The starting design is a 94-residue helical minibinder that lies with its second and third helices against a ParE-like toxin domain-containing protein from Verrucomicrobiales.

Target sequence: MNSSVTASFRQALAALPPQVQARAKKQYQLWSSDHWHPSLHFKRVGPYWSARVDKGYRALGLEKKGRIYWFWIGPHDEYEERI

Starting binder sequence: LSEERKQEFEKELFEELLKLYEKHKDSPKGRQLKTDMYTLYEIVQVIVEELAEREEELKAEGMGEGAEIIVEKEIEEFGKELVEIFKIIIKLAQ

This is the structural model for those sequences.
Amino acid sequence: MNSSVTASFRQALAALPPQVQARAKKQYQLWSSDHWHPSLHFKRVGPYWSARVDKGYRALGLEKKGRIYWFWIGPHDEYEERI
Amino acid sequence: LSEERKQEFEKELFEELLKLYEKHKDSPKGRQLKTDMYTLYEIVQVIVEELAEREEELKAEGMGEGAEIIVEKEIEEFGKELVEIFKIIIKLAQ
Repeated sequence: MNSSVTASFRQALAALPPQVQARAKKQYQLWSSDHWHPSLHFKRVGPYWSARVDKGYRALGLEKKGRIYWFWIGPHDEYEERI
Repeated sequence: LSEERKQEFEKELFEELLKLYEKHKDSPKGRQLKTDMYTLYEIVQVIVEELAEREEELKAEGMGEGAEIIVEKEIEEFGKELVEIFKIIIKLAQ
């Protein structure tokens, strides 16, 4: 399963604290090699796919033909309002 | 896939999403629906560019006119799926 990101995702990621940005990069690399790694918590939530960046941050994507289009990343509280 | 054709596909899909949004914008989560509409539009733009790159790869492999037909069919199928996803999002927003 491959992935792409939207412009809005890139902008949101760039606005996060630097340590969260570094963690997101690490989690993206991990997801690229092993989608089912336990630390990712990669799962379906409604129409979306969800992945864990760290305790306080989540990412959301949409799937098309086995590719994930990551469109959102942000604080866990905002994630809960979105799902 | 010309720039004109990319813009035409994106515009046609956006207009369909906009019609759905306009019918439901006064729902309890209307502001979230607007954000979701623009999110789907961004995803279309990403996919159209990826499929344009795939078309160039297929032409380099010798597919000729077949490459454009394959890519245009995939774009049309994707557009239908995004409209259905947006309908699900709208239903959840009621």

Helix 2 of the binder rests on the target's strands, where binder residues Thr39, Ile43, Val46 and Ile47 cover a largely hydrophobic patch made of target Thr6, Leu62, Tyr69 and Phe71. Polar contacts border this patch. Binder Asp36 forms a salt bridge with target Arg82, binder Glu42 hydrogen-bonds to target Ser8, and binder Glu50 reaches target Ser4, Arg67 and Tyr69. On helix 3 of the binder, Glu77 pairs with target Lys65, Phe78 and Glu81 meet target Lys64, and Ile89 sits against target Pro47.

All structures and outcomes here come from a structural model, so they are plausible predictions that no measurement has confirmed. Each mutant is compared with the parent, meaning the highest-ranked design at that point.

## Mutant 1: A93R

With A93R, at the end of helix 3, the design ranks far higher than the start. Binder Ala93 has no lasting contact with the target, whereas the much longer arginine just reaches target Tyr48, Arg82 and Ile83. A positive charge may suit the backbone oxygens at this end of the target chain, although such light contacts do not fully explain so large a gain. The mutant becomes the parent.

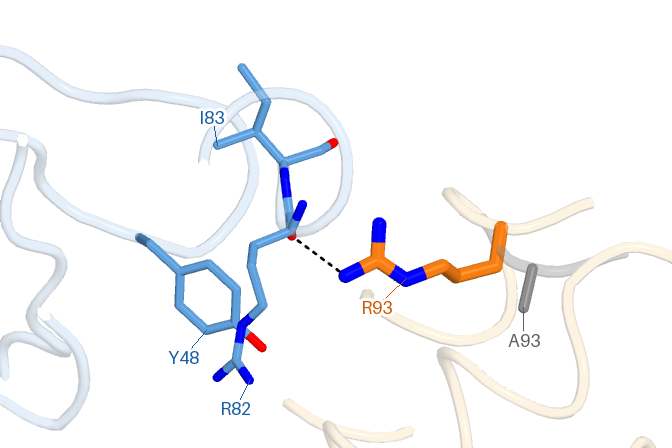
A93R beside target Tyr48, Arg82 and Ile83, with the old side chain in gray, the new one in orange and the target's residues in blue. In every panel, a dashed line is a polar contact in that particular model; the text goes by what most predictions agree on, which may be fewer bonds.

## Mutant 2: K19E

K19E reverses a charge on helix 1 and leaves the ranking about where it was. Neither lysine nor glutamate engages the target from this position. Elsewhere, binder Thr35 comes to rest against target Arg82, with no evident benefit. The parent keeps Lys19.

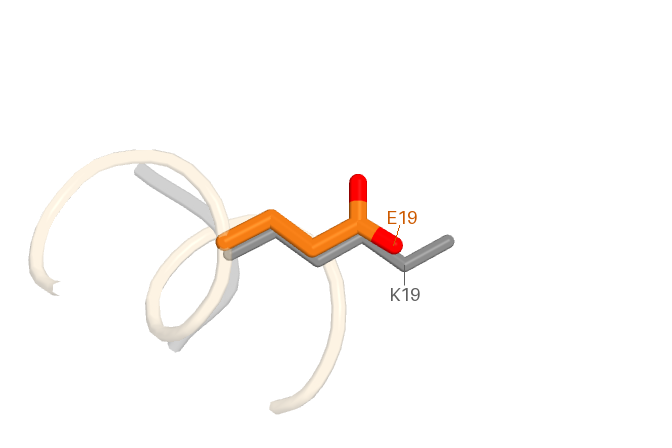
K19E on the binder, with no target residue near enough to be drawn.

## Mutant 3: I89L

The helix 3 replacement I89L makes the design more likely to bind, by the model. In the parent, Ile89 lies against target Pro47 and Tyr48, and leucine keeps the same partners, while binder Ile85 loses its contact with target Lys64. The two side chains are equal in size and differ in where they branch. Leucine may therefore fit the proline and tyrosine rings more comfortably, but the contacts alone do not show why it is preferred. I89L is carried forward with A93R.

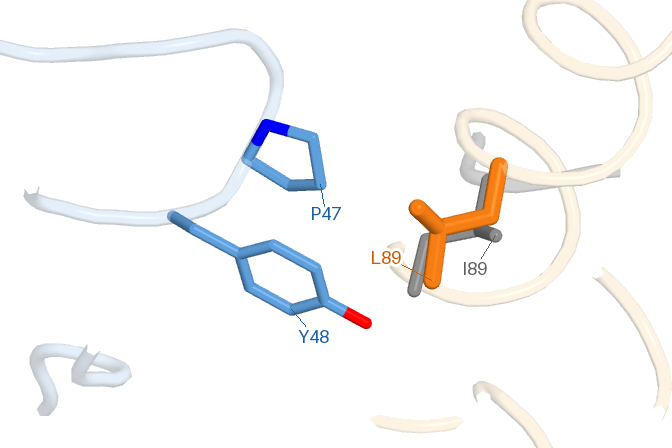
I89L next to target Pro47 and Tyr48.

## Mutant 4: F78T

On making F78T, also in helix 3, the modelled interaction gets much stronger. Binder Phe78 leans on target Lys64 but cannot form an ordinary hydrogen bond with its ring. Threonine stays in contact with the lysine and hydrogen-bonds to it, and binder Ile47 now closes against Lys64 as well. A reasonable inference is that the small polar residue serves the lysine's charged tip while leaving room for helix 2 to meet its hydrocarbon stem. The parent now carries A93R, I89L and F78T.

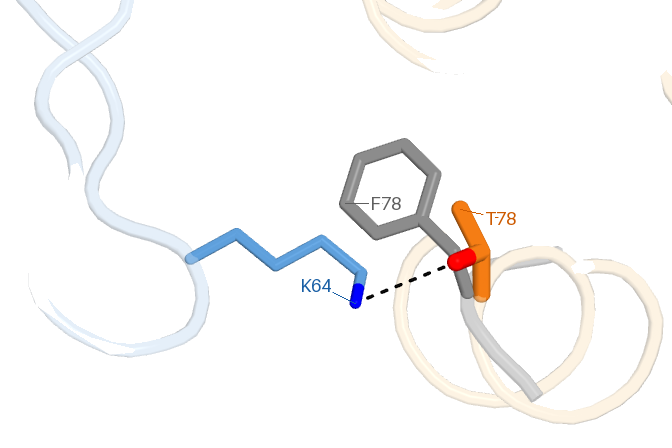
F78T alongside target Lys64.

## Mutant 5: L40W

L40W, in helix 2, ranks far lower than the parent. Binder Leu40 only grazes target Leu62, while tryptophan makes fuller contact with it and with target Tyr48. Binder Leu92 also gains a contact with target Pro47. However, binder Glu42 loses its hydrogen bond to the backbone of target Ala7, and binder Ile47 and Ile85 part from target Lys64 and Pro47, respectively. The larger side chain probably makes room for itself by disturbing how both helices sit. Leu40 stays.

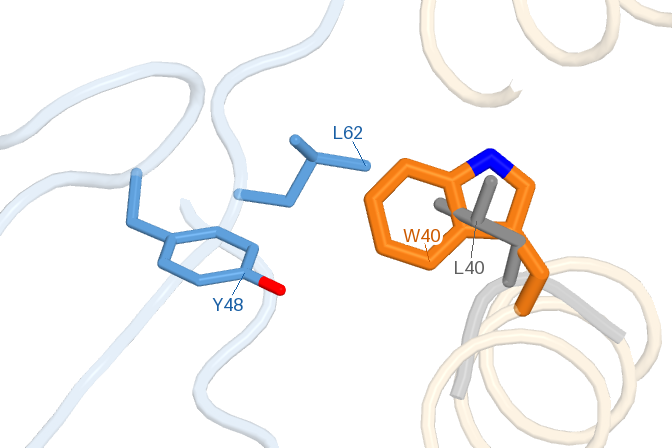
L40W with target Tyr48 and Leu62.

## Mutant 6: E77Q

By the model, the E77Q mutant is about as likely to bind as the parent. Binder Glu77, on helix 3, forms a salt bridge with Lys65 in a target loop, and the neutral glutamine gives this up without finding another partner. The bridge seems to contribute little, as is common for charge pairs that compete with water. The replacement is not kept.

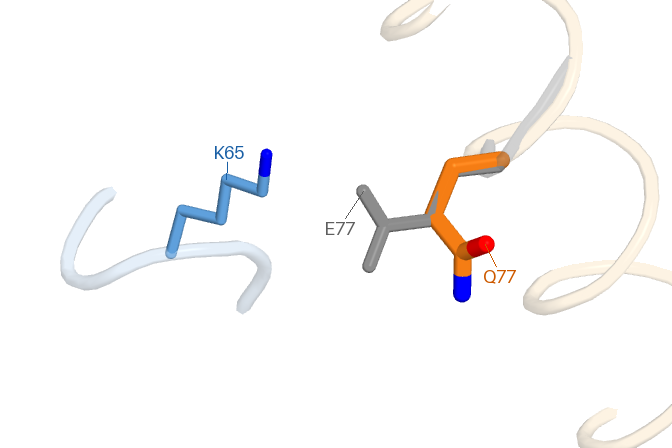
E77Q near target Lys65.

## Mutant 7: I43Y

With I43Y, on helix 2, the modelled interaction gets weaker. Binder Ile43 sits among target Leu62, Tyr69 and Phe71, in the middle of the hydrophobic patch. Tyrosine keeps Leu62 and Tyr69 but loses Phe71. Hydrogen bonds also disappear between binder Asp36 and target Tyr48, binder Thr39 and target Arg82, and binder Glu42 and the backbone of target Ala7. This suggests that the shape of the side chain at position 43 helps align its polar neighbors. The parent retains isoleucine.

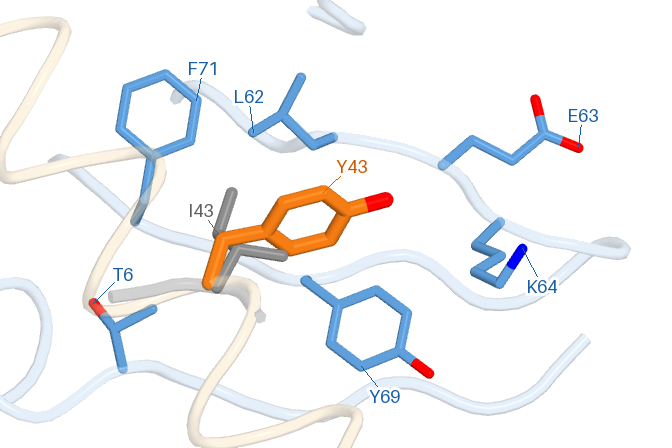
I43Y among target residues including Leu62, Tyr69 and Phe71.

## Mutant 8: R93I

The model rates R93I as less likely to bind. In the current parent, Arg93 hydrogen-bonds to the backbone of target Arg82 and Ile83. Isoleucine is shorter, has no side-chain donor and makes no persistent contact there. Binder Gln32 picks up a hydrogen bond to the backbone of target Arg82, and binder Asp36 a salt bridge with its side chain, but these apparently do not make up for the loss. Arg93 is retained, its advantage probably lying in its reach and its polar tip.

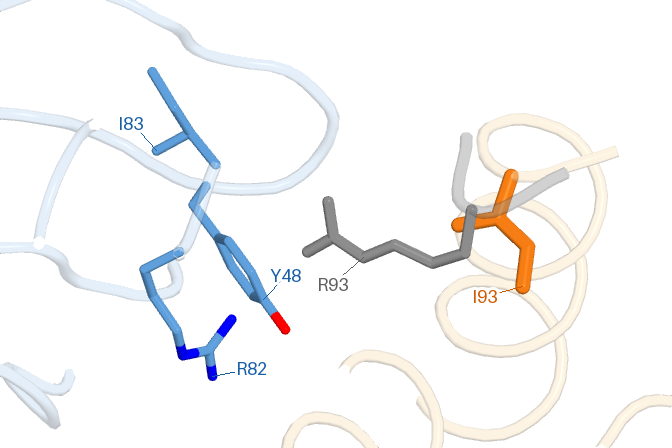
R93I beside target Tyr48, Arg82 and Ile83.

## Mutant 9: K80D

K80D has no appreciable effect on the modelled interaction. Although binder position 80 belongs to helix 3, neither lysine nor aspartate holds a contact with the target, which probably explains why the charge can be reversed. The parent is unchanged.

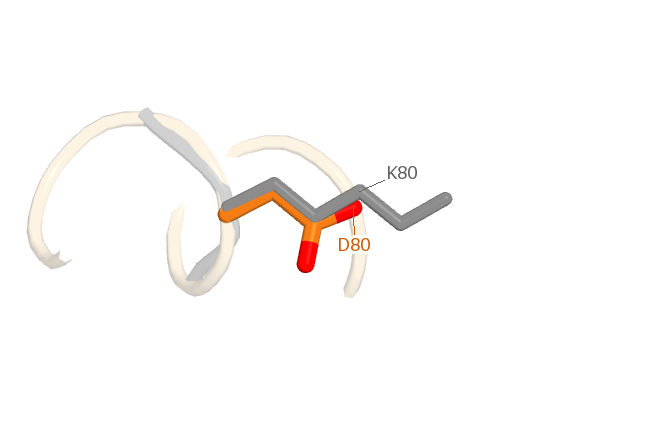
K80D, with no target residue within drawing distance.

## Mutant 10: A60E

A60E, toward the far end of helix 2, ranks about level with the parent. Binder Ala60 lies beyond the stretch that meets the target, and the longer, charged glutamate finds no partner there either. It is not carried forward.

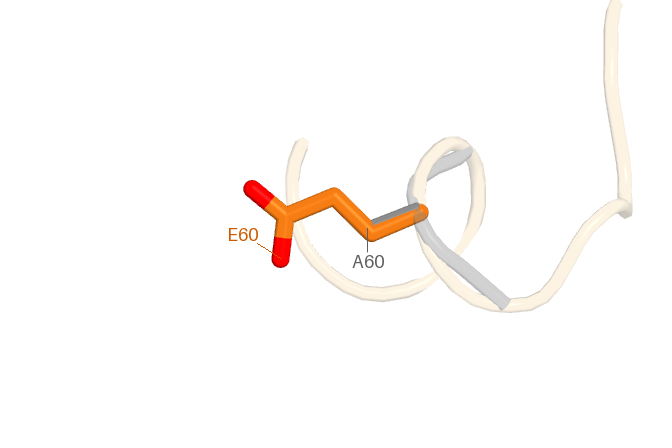
A60E, at a site too far from the target for any of its residues to appear.

## Mutant 11: I43L

The conservative replacement I43L ranks lower than the parent. Leucine keeps the isoleucine's contacts with target Leu62, Tyr69 and Phe71 and adds target Thr6. Meanwhile, binder Thr39 loses its hydrogen bond to target Arg82, and binder Arg93 loses its bond to the backbone of target Ile83. Since size and hydrophobicity hardly change, the likely cause is shape, as with tyrosine. Isoleucine branches next to the backbone and may seat the helix in a way that leucine cannot. Ile43 stays.

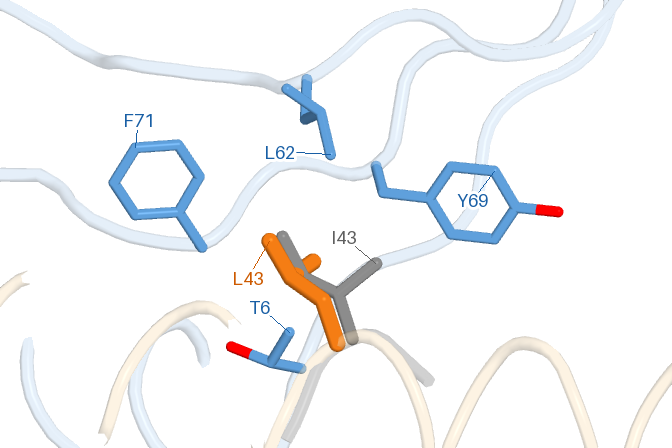
I43L against target Thr6, Leu62, Tyr69 and Phe71.

## Mutant 12: E81D

Shortening an acidic side chain on the binder's helix 3 with E81D leaves the predicted likelihood of binding much the same. Aspartate preserves the glutamate's salt bridge with target Lys64 and also lies against that lysine, while the hydrogen bond from binder Thr78 to Lys64 is lost. These changes may offset each other, or that bond may be only part of what makes Thr78 useful. The parent keeps Glu81.

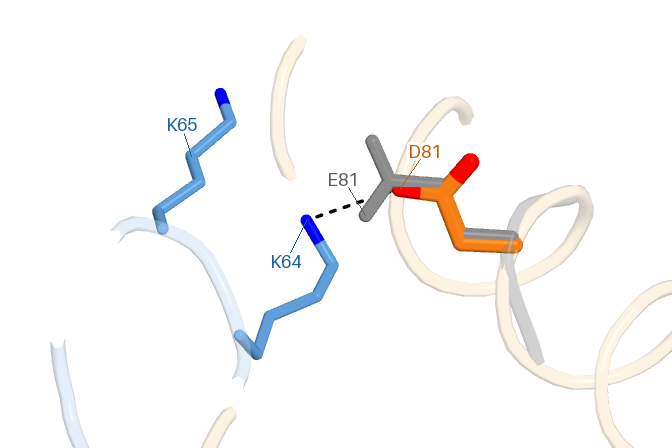
E81D on the binder, next to target Lys64 and Lys65.

## Mutant 13: I43M

I43M makes the design less likely to bind, by the model. Like tyrosine, methionine holds on to target Leu62 and Tyr69 but not Phe71, and the same hydrogen bonds from binder Asp36, Thr39 and Glu42 are lost. New hydrogen bonds join binder Glu42 to target Thr6 and binder Arg93 to target Tyr48, and binder Leu92 meets target Pro47, without restoring the ranking.

An aromatic, a differently branched and a flexible side chain have each cost the bond between binder Thr39 and target Arg82, which supports a specific fit for isoleucine. The parent remains as it is.

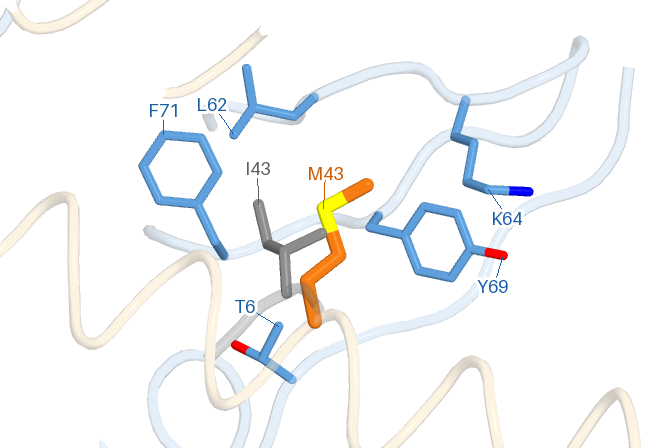
I43M surrounded by target Thr6, Leu62, Lys64, Tyr69 and Phe71.

## Mutant 14: Q32K

The ranking holds roughly steady with Q32K, early in helix 2. Binder Gln32 only brushes the target's Glu81, whereas lysine settles against it and hydrogen-bonds to its backbone. No salt bridge forms despite the opposite charges. At the rim of the interface, the new bond may do little more than repay the cost of ordering a flexible side chain and displacing water. Gln32 is kept.

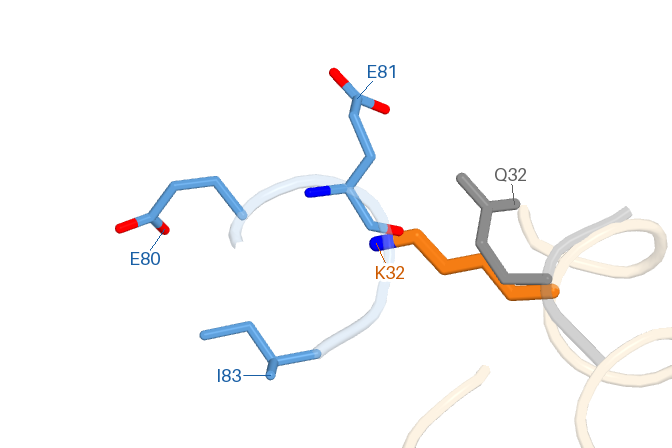
Q32K near the target's Glu80, Glu81 and Ile83.

## Mutant 15: D36F

D36F, on helix 2, makes the modelled interaction much weaker. In the parent, Asp36 hydrogen-bonds to target Tyr48. Phenylalanine trades that bond for nonpolar contact with target Tyr48 and Leu62, and binder Gln32 gains a bond to the backbone of target Glu81. At the same time, binder Thr39 loses its bond to target Arg82, and binder Ile85 and Leu89 come away from target Pro47 and Tyr48, respectively. The ring seems both to remove a useful polar link and to intrude on surface used by helix 3. The replacement is dropped.

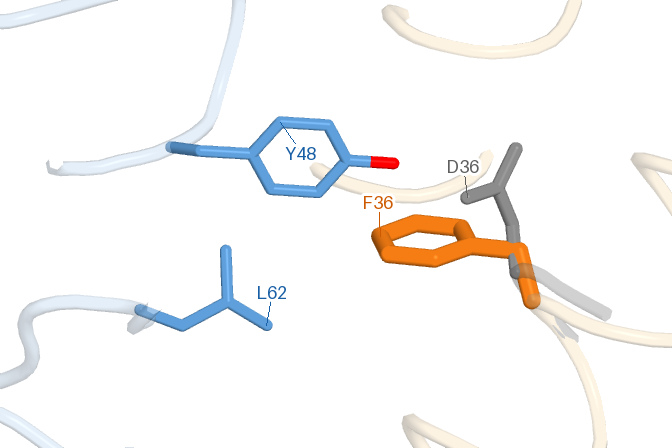
D36F beside target Tyr48 and Leu62.

## Mutant 16: L40R

With L40R, the design is far less likely to bind, by the model. Arginine makes closer contact with target Leu62 than leucine does, but binder Ile85 loses both target Pro47 and Leu62, and binder Thr39 no longer hydrogen-bonds to target Arg82. As with tryptophan, a larger side chain at position 40 appears to crowd Ile85 away from the target. Placing a charge against a hydrophobic residue may add to the cost. The parent keeps Leu40.

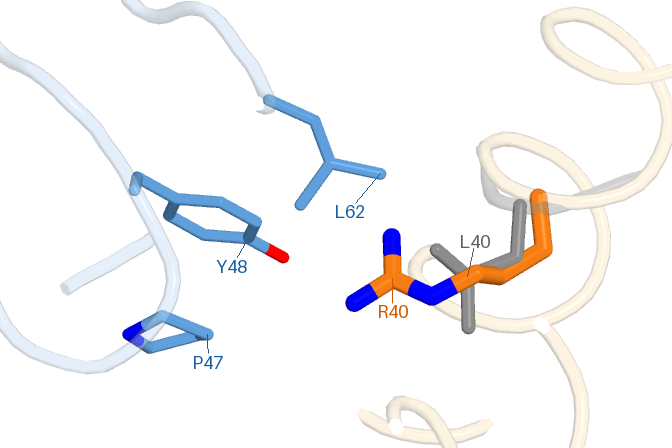
L40R with target Pro47, Tyr48 and Leu62.

## Mutant 17: I85W

The helix 3 mutant I85W ranks far below the parent. Binder Ile85 spans target Pro47 and Leu62, while tryptophan retains only Leu62. Binder Leu92 gains contact with target Pro47, but binder Glu42 and Arg93 lose their hydrogen bonds to the backbone of target Ala7 and Ile83, respectively. Losses at such separate sites suggest that the bulky ring shifts the binder as a whole. It is not adopted.

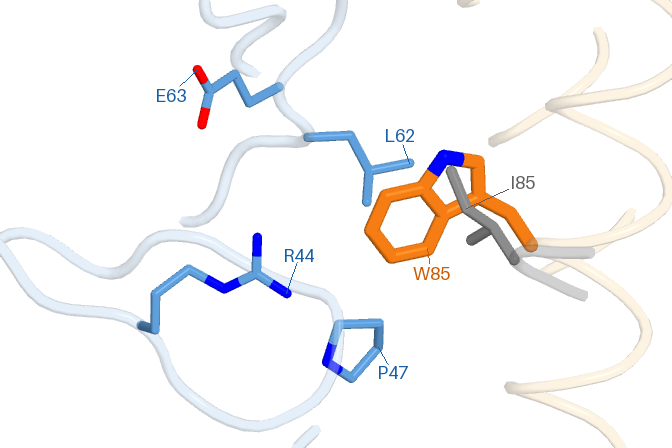
I85W among target Arg44, Pro47, Leu62 and Glu63.

## The resulting design and the target's preferences

The best design of the series is mutant 4, which combines F78T, I89L and A93R. It ranks far higher than the start, and the model is confident in its predicted interface.

Final binder sequence: LSEERKQEFEKELFEELLKLYEKHKDSPKGRQLKTDMYTLYEIVQVIVEELAEREEELKAEGMGEGAEIIVEKEIEETGKELVEIFKILIKLRQ

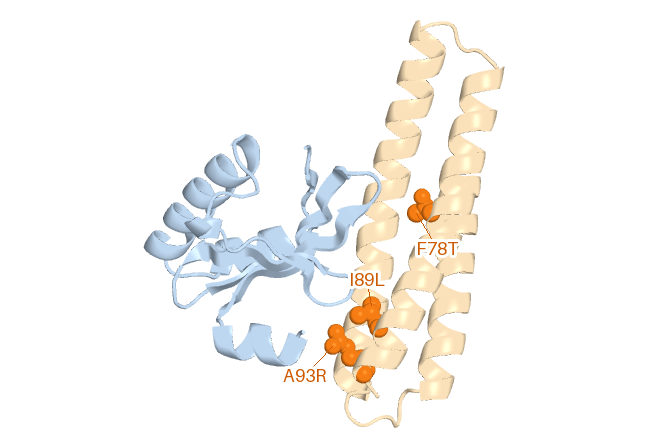
The whole final complex, with the target in pale blue, the binder in pale orange and the side chains from F78T, I89L and A93R as orange spheres.

The predictions favor a binder that covers the target's strands with closely fitted, modestly sized side chains. On helix 2, Thr39, Ile43, Val46 and Ile47 cover the patch around target Leu62, Tyr69 and Phe71, with isoleucine preferred at position 43 over leucine, methionine and tyrosine. On helix 3, Ile85, Ile88 and Leu89 extend this nonpolar surface over target Pro47 and Tyr48, and leucine is preferred to isoleucine at position 89.

Around that core, the model favors well-placed polar groups on the binder: a small hydrogen-bonding threonine at 78 for target Lys64, a long arginine at 93 for the backbone of target Arg82 and Ile83, and aspartate at 36 for target Tyr48. Binder Glu42 and Glu50 supply further hydrogen bonds, though neither is tested by replacement. Either acidic residue serves at binder position 81, and the replacements tried at 19, 32, 60, 77 and 80 make little difference.

The predictions argue most strongly against added bulk near target Pro47, Tyr48 and Leu62, whether an aromatic ring at binder position 36, 40 or 85 or an arginine at 40. Even where such a side chain gains contacts of its own, others are lost across the interface, and the modelled interaction gets much weaker.